Q: What is the target, and how does the starting design sit on it?

A: The target is transcription elongation factor GreAB from a Verrucomicrobiales bacterium, possibly just one domain of it. The binder is a 92-residue minibinder. All structures and binding outcomes here are predictions drawn from modeled interfaces, not measurements.

Target sequence: MDKQDIFQQVLTRLQDQCSTMLQAAQSSHDAATGSESKSEGKYDTRGLEASYLASAQAEQYENLKQAIHNLNGFIVSNGDEISHVQPGNIVEVESGGYIQHYFLLPSGGGVSLDYEGQDIVTVTPDTPVYQAILGCDKGDLVEEQDLLILDIL

Starting design: SQEIMRKIRKVFALMYKEFNRALAARGPQTDDLAEIIEEAFQAGLRRVGITEGEFQRMFDSLPPQQQAVVRYRAEKIYDIMMEKVARDRRAQ

Backbone model:
């Protein structure tokens, strides 16, 4: 498993999402401020709804930009002496009868990848699974998350 | 089937803990690794409260995909044990 390649795929997925959100935010803004949003009735809320969506989408866009910025400054090491789960590790677990990989990152959580047939999902410090597995060793049973640590990469 | 997987998972986790205890007691240079692993497995079964026969029936009742996960887990736990032995031997 090539951890640097996986990290780059995460960045690419986030950058693609960022581009999609920018286009969506621009489209909602245009709908909210365009002449086509003119009221057709006394209580027509279509212009207000479009304005709210544009604002929410713009906030999501800015949050995603910040997440990408934080990841660009993050160093993903191929450390040879991994004794316990640390930020930047990919943690292989068994839970619910299937194998999952958690990529512990400072930002950009919730990105799902299929890498060479392996399920990988990014998690951040504000998620319960990240907090529960941080500091664990290979072979640990994490009962609160019903998972077994199989490998730390 | 989720309860079966949970019990089997716990057997392996407890087996690893018992392996570490036995390895520490006998020292990393021991020739008895297969014996320690078997004893650790039996200790894991006892602590979960199931017999080896019950464990086998539980495993046999799993769909093939879940049996494959259990076998993969067993391989990873064995690898972790061997890595531990190798590291402890280097520290001697």
């Amino acid at each position: 498993m090539d951890k640097q390649d996986i990290f780059q795929q995460v960045l690419t997925r986030l950058q693609d999402q960022c581009s999609t959100m920018l286009q969506a935010a621009q489209s909602s803004h245009d709908a909210a401020t365009g002449s086509e949003s003119k009221s057709e009735g006394k209580y027509d809320t279509r212009g207000l709804e479009a304005s709210y969506l544009a604002s929410a989408q713009a906030e999501q866009y800015e949050n995603l930009k910040q997440a990408i910025h934080n990841l660009n400054g993050f160093i993903v090491s191929n450390g040879d002496e991994i004794s316990h789960v640390q930020p930047g590790n990919i943690v292989e677990v068994e839970s619910g009868g299937y194998i999952q990989h958690y990529f512990l990152l400072p930002s950009g959580g919730g990105v799902s990848l299929d890498y060479e047939g392996q399920d990988i999902v990014t998690v951040t410090p504000d998620t319960p699974v990240y907090q529960a597995i941080l500091g664990c060793d290979k072979g640990d049973l994490v009962e609160e998350q019903d998972l077994l640590i199989l490998d730390i990469l | 089937s989720q309860e079966i997987m949970r019990k089997i998972r716990k057997v392996f986790a407890l087996m690893y803990k018992e392996f570490n205890r036995a390895l520490a007691a006998r020292g990393p240079q021991t020739d008895d690794l297969a014996e320690i692993i078997e004893e650790a497995f039996q200790a894991g079964l006892r602590r979960v409260g199931i017999t080896e026969g019950e464990f086998q029936r539980m495993f046999d009742s799993l769909p093939p995909q879940q049996q494959a996960v259990v076998r993969y887990r067993a391989e990873k736990i064995y690898d972790i044990m061997m890595e531990k032995v190798a590291r402890d031997r280097r520290a001697q």

Binder helices 1 and 4 lie against a patch of target strands and loops. From helix 1, Arg9 forms salt bridges with target Glu94 and Asp146 and rests on Leu141, Leu147 and Leu148. From helix 4, Tyr72, Arg73 and Lys76 meet a similar mix of acidic and hydrophobic side chains, while Glu83 pairs with target Lys138.

Q: What happens in the first trial, Tyr72→Asp in binder helix 4?

A: Predicted binding is greatly reduced, and the binder has no reliable placement. Tyr72 hydrogen-bonds to target Glu92 and lies against Ile99 and Leu150. Aspartate probably covers too little of that hydrophobic surface and repels Glu92. Tyrosine stays.

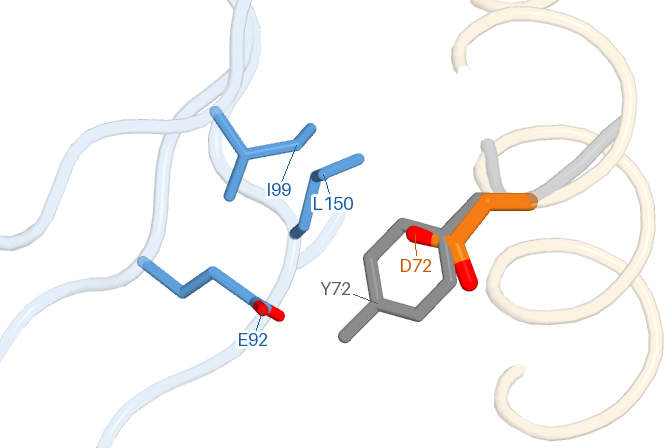
Tyr72→Asp laid onto the earlier pose near Glu92, Ile99 and Leu150, with the old side chain gray, the new one orange and target residues blue. Dashes in these pictures mark polar contacts in a single prediction; some don't hold up in repeat predictions, and the text doesn't count them.

Q: What about Ala13→Gly in helix 1?

A: Predicted affinity rises sharply, and the mutation is carried forward. Alanine rests on target Leu141, whereas glycine only grazes Gly139, Leu141 and Leu148. Binder Ile77 gains contact with Leu148, so removing the methyl group may let the helices settle differently.

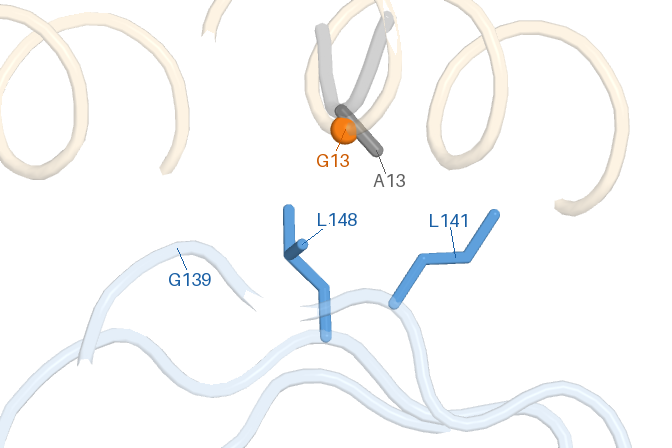
Ala13→Gly beside target Gly139, Leu141 and Leu148.

Q: How does Lys76→His/Ile77→Met in helix 4 fare?

A: The calculation strongly disfavors the pair, which yields no dependable pose and is dropped. Lys76 bridges target Glu92 and Asp151 and leans on Leu150, while Ile77 meets Leu148. Shorter, mostly neutral histidine could hardly keep both salt bridges, but methionine may share the blame.

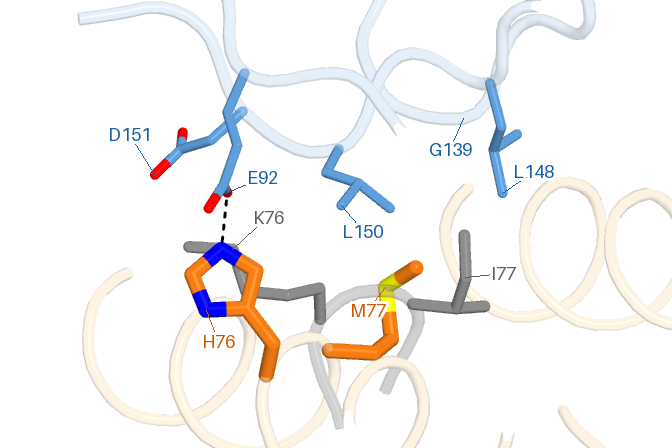
Lys76→His/Ile77→Met with target Glu92, Leu148, Leu150 and Asp151.

Q: And Tyr16→Arg in helix 1?

A: Predicted binding is essentially unchanged, so tyrosine remains. Arginine keeps the contact with target Gly139, adding a hydrogen bond to its backbone and a salt bridge to Asp140. Binder Ile80 loses contact with Leu150, which may offset those gains.

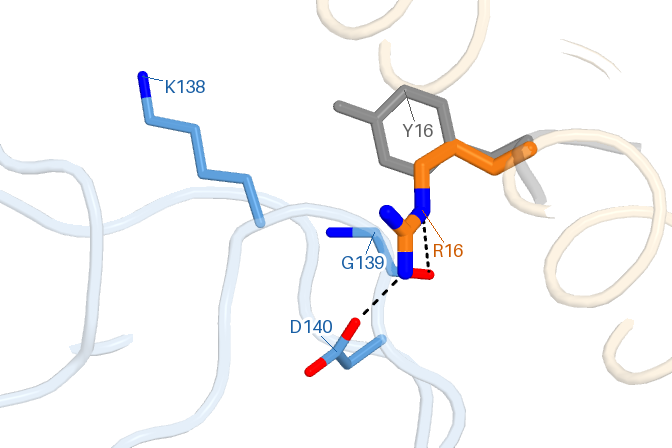
Tyr16→Arg near target Lys138, Gly139 and Asp140.

Q: What does Tyr72→Ile do?

A: Predicted affinity falls steeply, with no trustworthy pose, and the mutation is discarded. Isoleucine is hydrophobic but cannot hydrogen-bond to target Glu92. Together with the aspartate result, this suggests the site wants tyrosine's broad ring, its hydroxyl, or both.

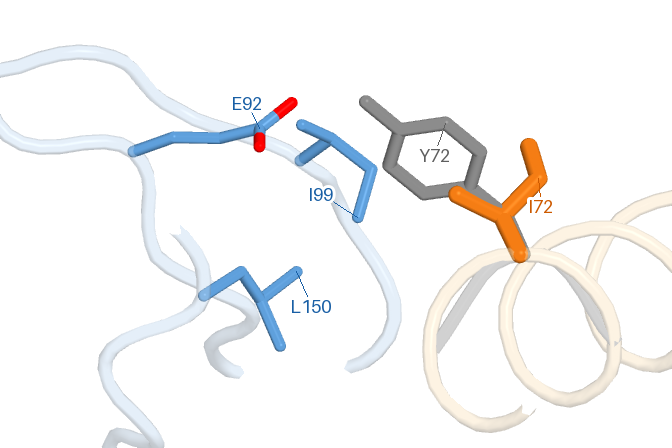
Tyr72→Ile laid onto the earlier pose near target Glu92, Ile99 and Leu150.

Q: What comes of Arg6→Lys in helix 1?

A: Predicted affinity holds about level, and Arg6 stays. Lysine turns a simple contact with target Asp146 into a salt bridge, but binder Arg9 loses its own bridge to that residue. One ion pair seems merely to replace another.

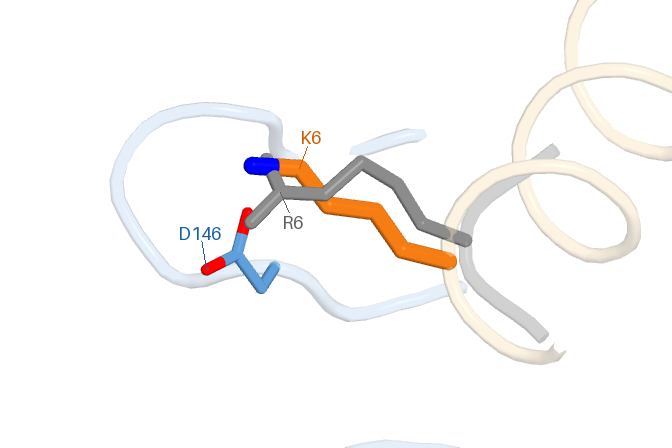
Arg6→Lys beside target Asp146.

Q: How about Arg9→Glu, also in helix 1?

A: It is heavily disfavored by the calculation and is not kept. No convincing pose emerges. Glutamate would put a negative charge where arginine pairs with target Glu94 and Asp146, so repulsion is a likely cause.

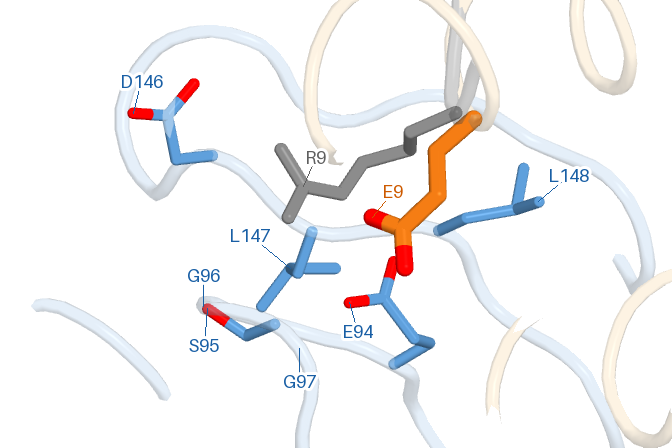
Arg9→Glu laid onto the earlier pose near target Glu94, Asp146 and Leu148.

Q: And Arg9→Pro?

A: Predicted binding is much reduced, so Arg9 remains. Proline touches only target Glu94, giving up both salt bridges and the leucine contacts. Binder Gln2 also leaves Gly96, and Ile80 leaves Leu150. Besides being short, proline may distort the helix.

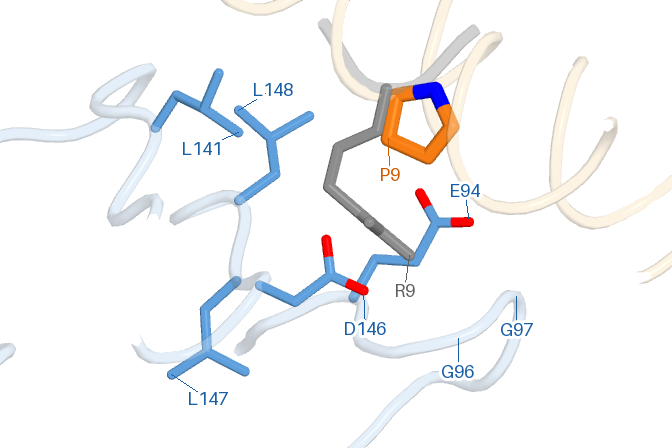
Arg9→Pro with target Glu94, Leu141, Asp146 and Leu148.

Q: What about Arg9→Phe/Glu83→Asp, spanning both helices?

A: Predicted affinity is far lower, the binder's placement is uncertain, and neither mutation is kept. A rigid, uncharged ring may fit poorly between target Glu94 and Asp146, and aspartate may be too short to reach Lys138. Their effects cannot be separated.

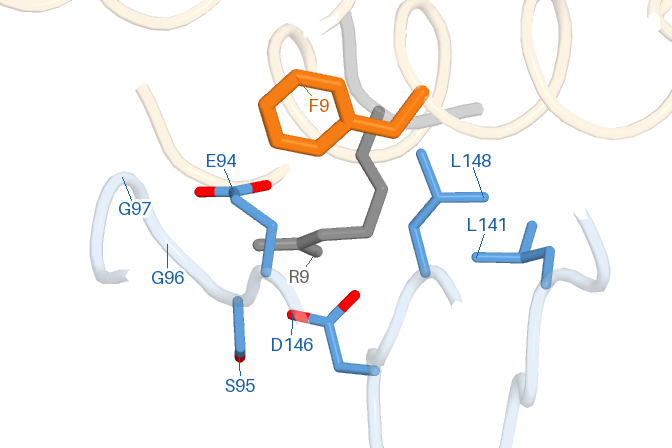
Arg9→Phe with target Glu94, Leu141, Asp146 and Leu148.

Q: Where does Phe12→Asn/Tyr16→Lys in helix 1 lead?

A: Predicted binding is improved, and both mutations join the best design so far. Position 12 only brushes target Leu148, before and after. Lys16 still touches Gly139, and adds a salt bridge to Asp140 and a hydrogen bond to the Lys138 backbone, while binder Ile80 loses Leu150. Arginine made similar contacts without a gain, so lysine cannot simply take the credit.

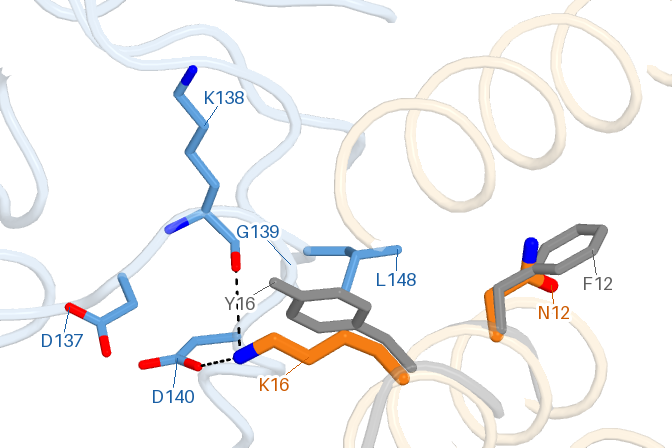
Phe12→Asn/Tyr16→Lys near target Lys138, Gly139, Asp140 and Leu148.

Q: What is the effect of Thr30→Pro, in a binder loop?

A: The calculation shows no real preference, and threonine is retained. Neither residue makes lasting contact with the target, consistent with a position outside the interface.

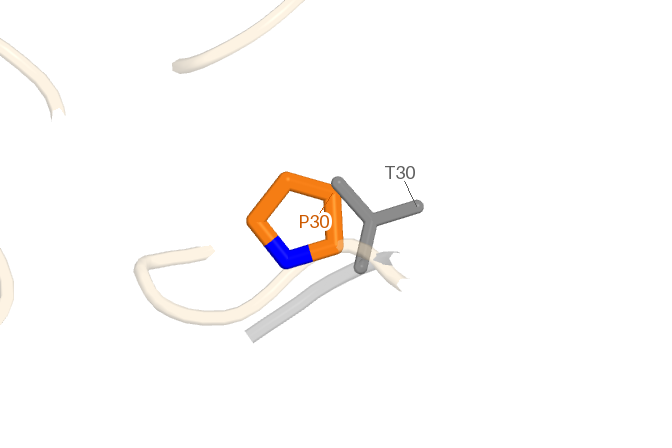
Thr30→Pro, with no target residue close enough to be drawn.

Q: How does Arg73→Thr in helix 4 turn out?

A: Predicted affinity is higher, and Thr73 is carried forward. Arginine forms a salt bridge with target Glu94 and touches Leu148 and Leu150, while threonine keeps only Leu150. These losses do not explain the gain, though a smaller residue might ease crowding near binder Arg9, which also pairs with Glu94.

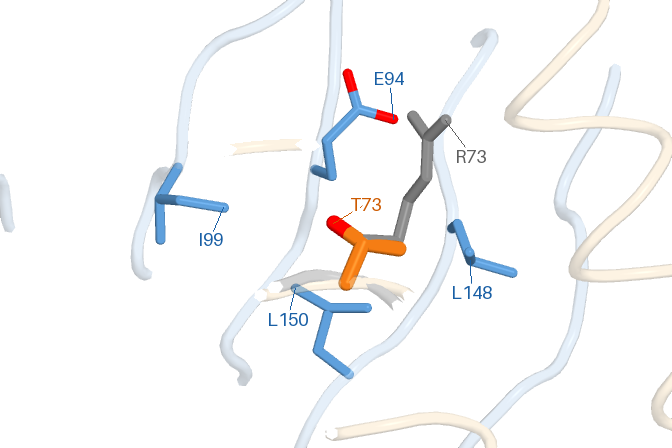
Arg73→Thr with target Glu94, Ile99, Leu148 and Leu150.

Q: And Ile80→Tyr, farther along that helix?

A: Predicted binding is about the same, so isoleucine stays. Both side chains rest against target Lys138, and the larger ring finds no additional partner.

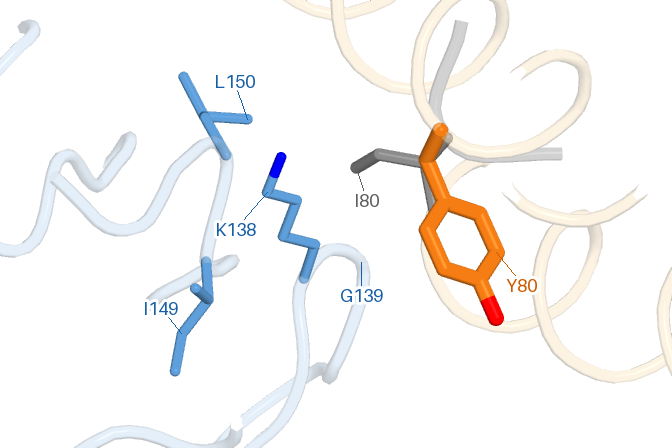
Ile80→Tyr near target Lys138, Gly139 and Leu150.

Q: What does Val69→Ser in helix 4 do?

A: It leaves predicted affinity roughly where it was and is not adopted. Valine's packing against target Gly97 gives way to a hydrogen bond with that residue's backbone, apparently an even trade.

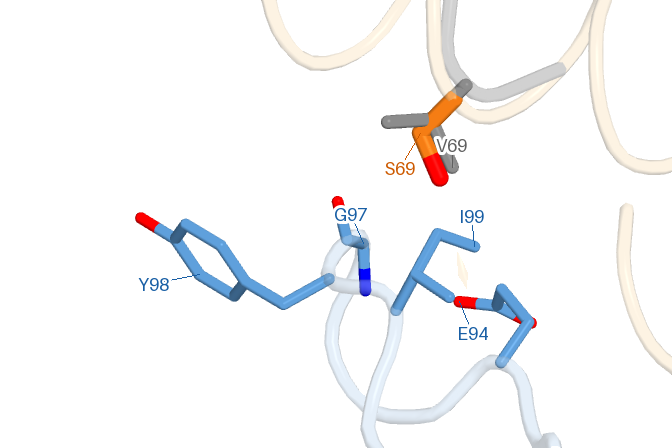
Val69→Ser near target Glu94, Gly97 and Ile99.

Q: What about Gln2→Met/Arg9→Met in helix 1?

A: Predicted binding is effectively unchanged, and the best design so far stands. Met2 loses the hydrogen bond to the target's Gly96 backbone. Met9 forms no salt bridges but still lies along Glu94, Asp146, Leu147 and Leu148. Elsewhere in the binder, Thr73 gains a hydrogen bond to Glu94, Val69 touches Glu94 and Leu14 reaches Leu141, while Lys16 loses its backbone hydrogen bond. With such compensation, a long, flexible chain at position 9 may suffice without a charge.

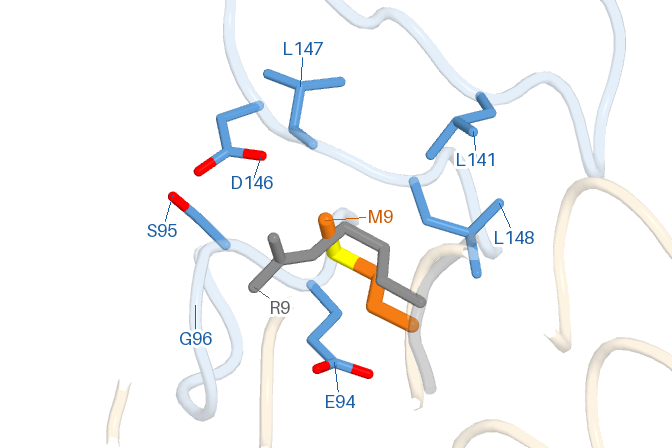
Arg9→Met with target Glu94, Asp146, Leu147 and Leu148.

Q: How does Ile77→Val in helix 4 compare?

A: Predicted affinity hardly moves, and Ile77 is retained. The shorter valine only skims target Leu148, suggesting that close packing there contributes little by this stage.

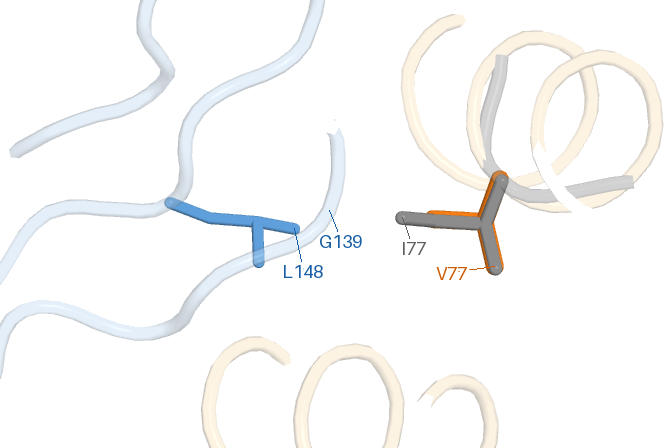
Ile77→Val near target Gly139 and Leu148.

Q: And Gly13→Asn/Ile77→Arg?

A: The pair is neither favored nor disfavored by the calculation, and is not kept. Asn13 hydrogen-bonds to the target's Gly139 backbone and rests on Leu141, while Arg77 has no stable target contact. Binder Asn12 now packs against Leu148 and Val69 against Ile99, but Lys10 leaves Leu141. Gains and losses may cancel, and position 13 evidently need not be tiny in this setting.

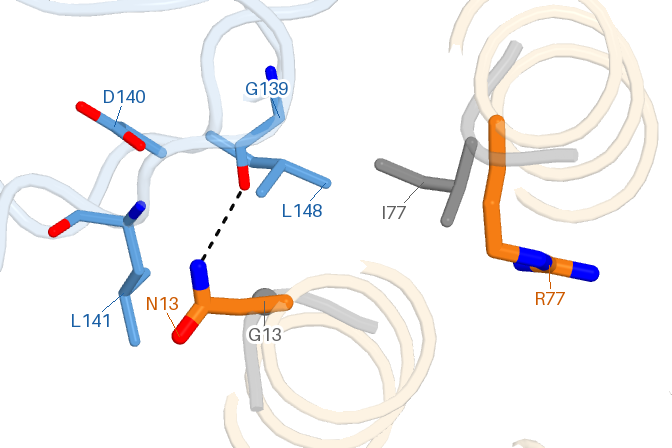
Gly13→Asn/Ile77→Arg with target Gly139, Asp140, Leu141 and Leu148.

Q: Which design comes out best overall?

A: The one carrying Phe12→Asn/Ala13→Gly/Tyr16→Lys/Arg73→Thr. Its predicted binding is greatly improved over the start, and its interface is modeled with confidence.

Final design: SQEIMRKIRKVNGLMKKEFNRALAARGPQTDDLAEIIEEAFQAGLRRVGITEGEFQRMFDSLPPQQQAVVRYTAEKIYDIMMEKVARDRRAQ

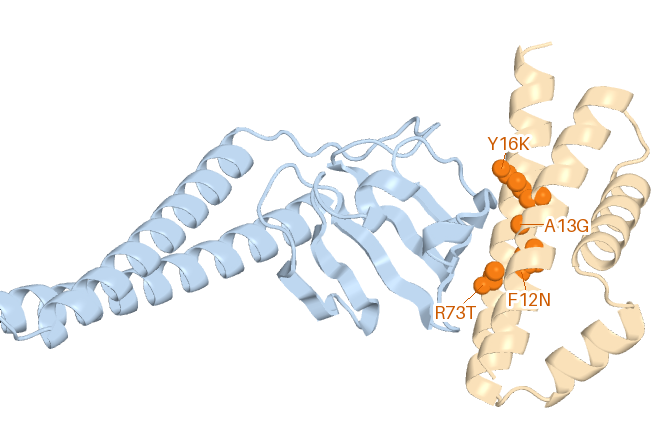
The whole final complex, with the target pale blue, the binder pale orange and side chains that differ from the start as orange spheres.

Q: What does this target want from a binder?

A: The predictions favor side chains that cover its hydrophobic strand residues while suiting the acidic groups beside them. Binder position 72 does best with tyrosine, spanning target Glu92, Ile99 and Leu150. Position 9 favors a long, flexible chain near Glu94, Asp146 and Leu148: arginine, or methionine in the one pairing tried. Lys76, between Glu92 and Asp151, and Glu83, opposite Lys138, look worth keeping, though neither is tested alone.

The calculation also prefers glycine to alanine at 13, threonine to arginine at 73, and Asn12 together with Lys16, which reaches target Asp140. Positions 6, 69, 77 and 80 tolerate some variation, and an added salt bridge or hydrogen bond does not reliably raise predicted affinity. The predictions argue against aspartate or isoleucine at 72, glutamate or proline at 9, and the combinations His76 with Met77 and Phe9 with Asp83.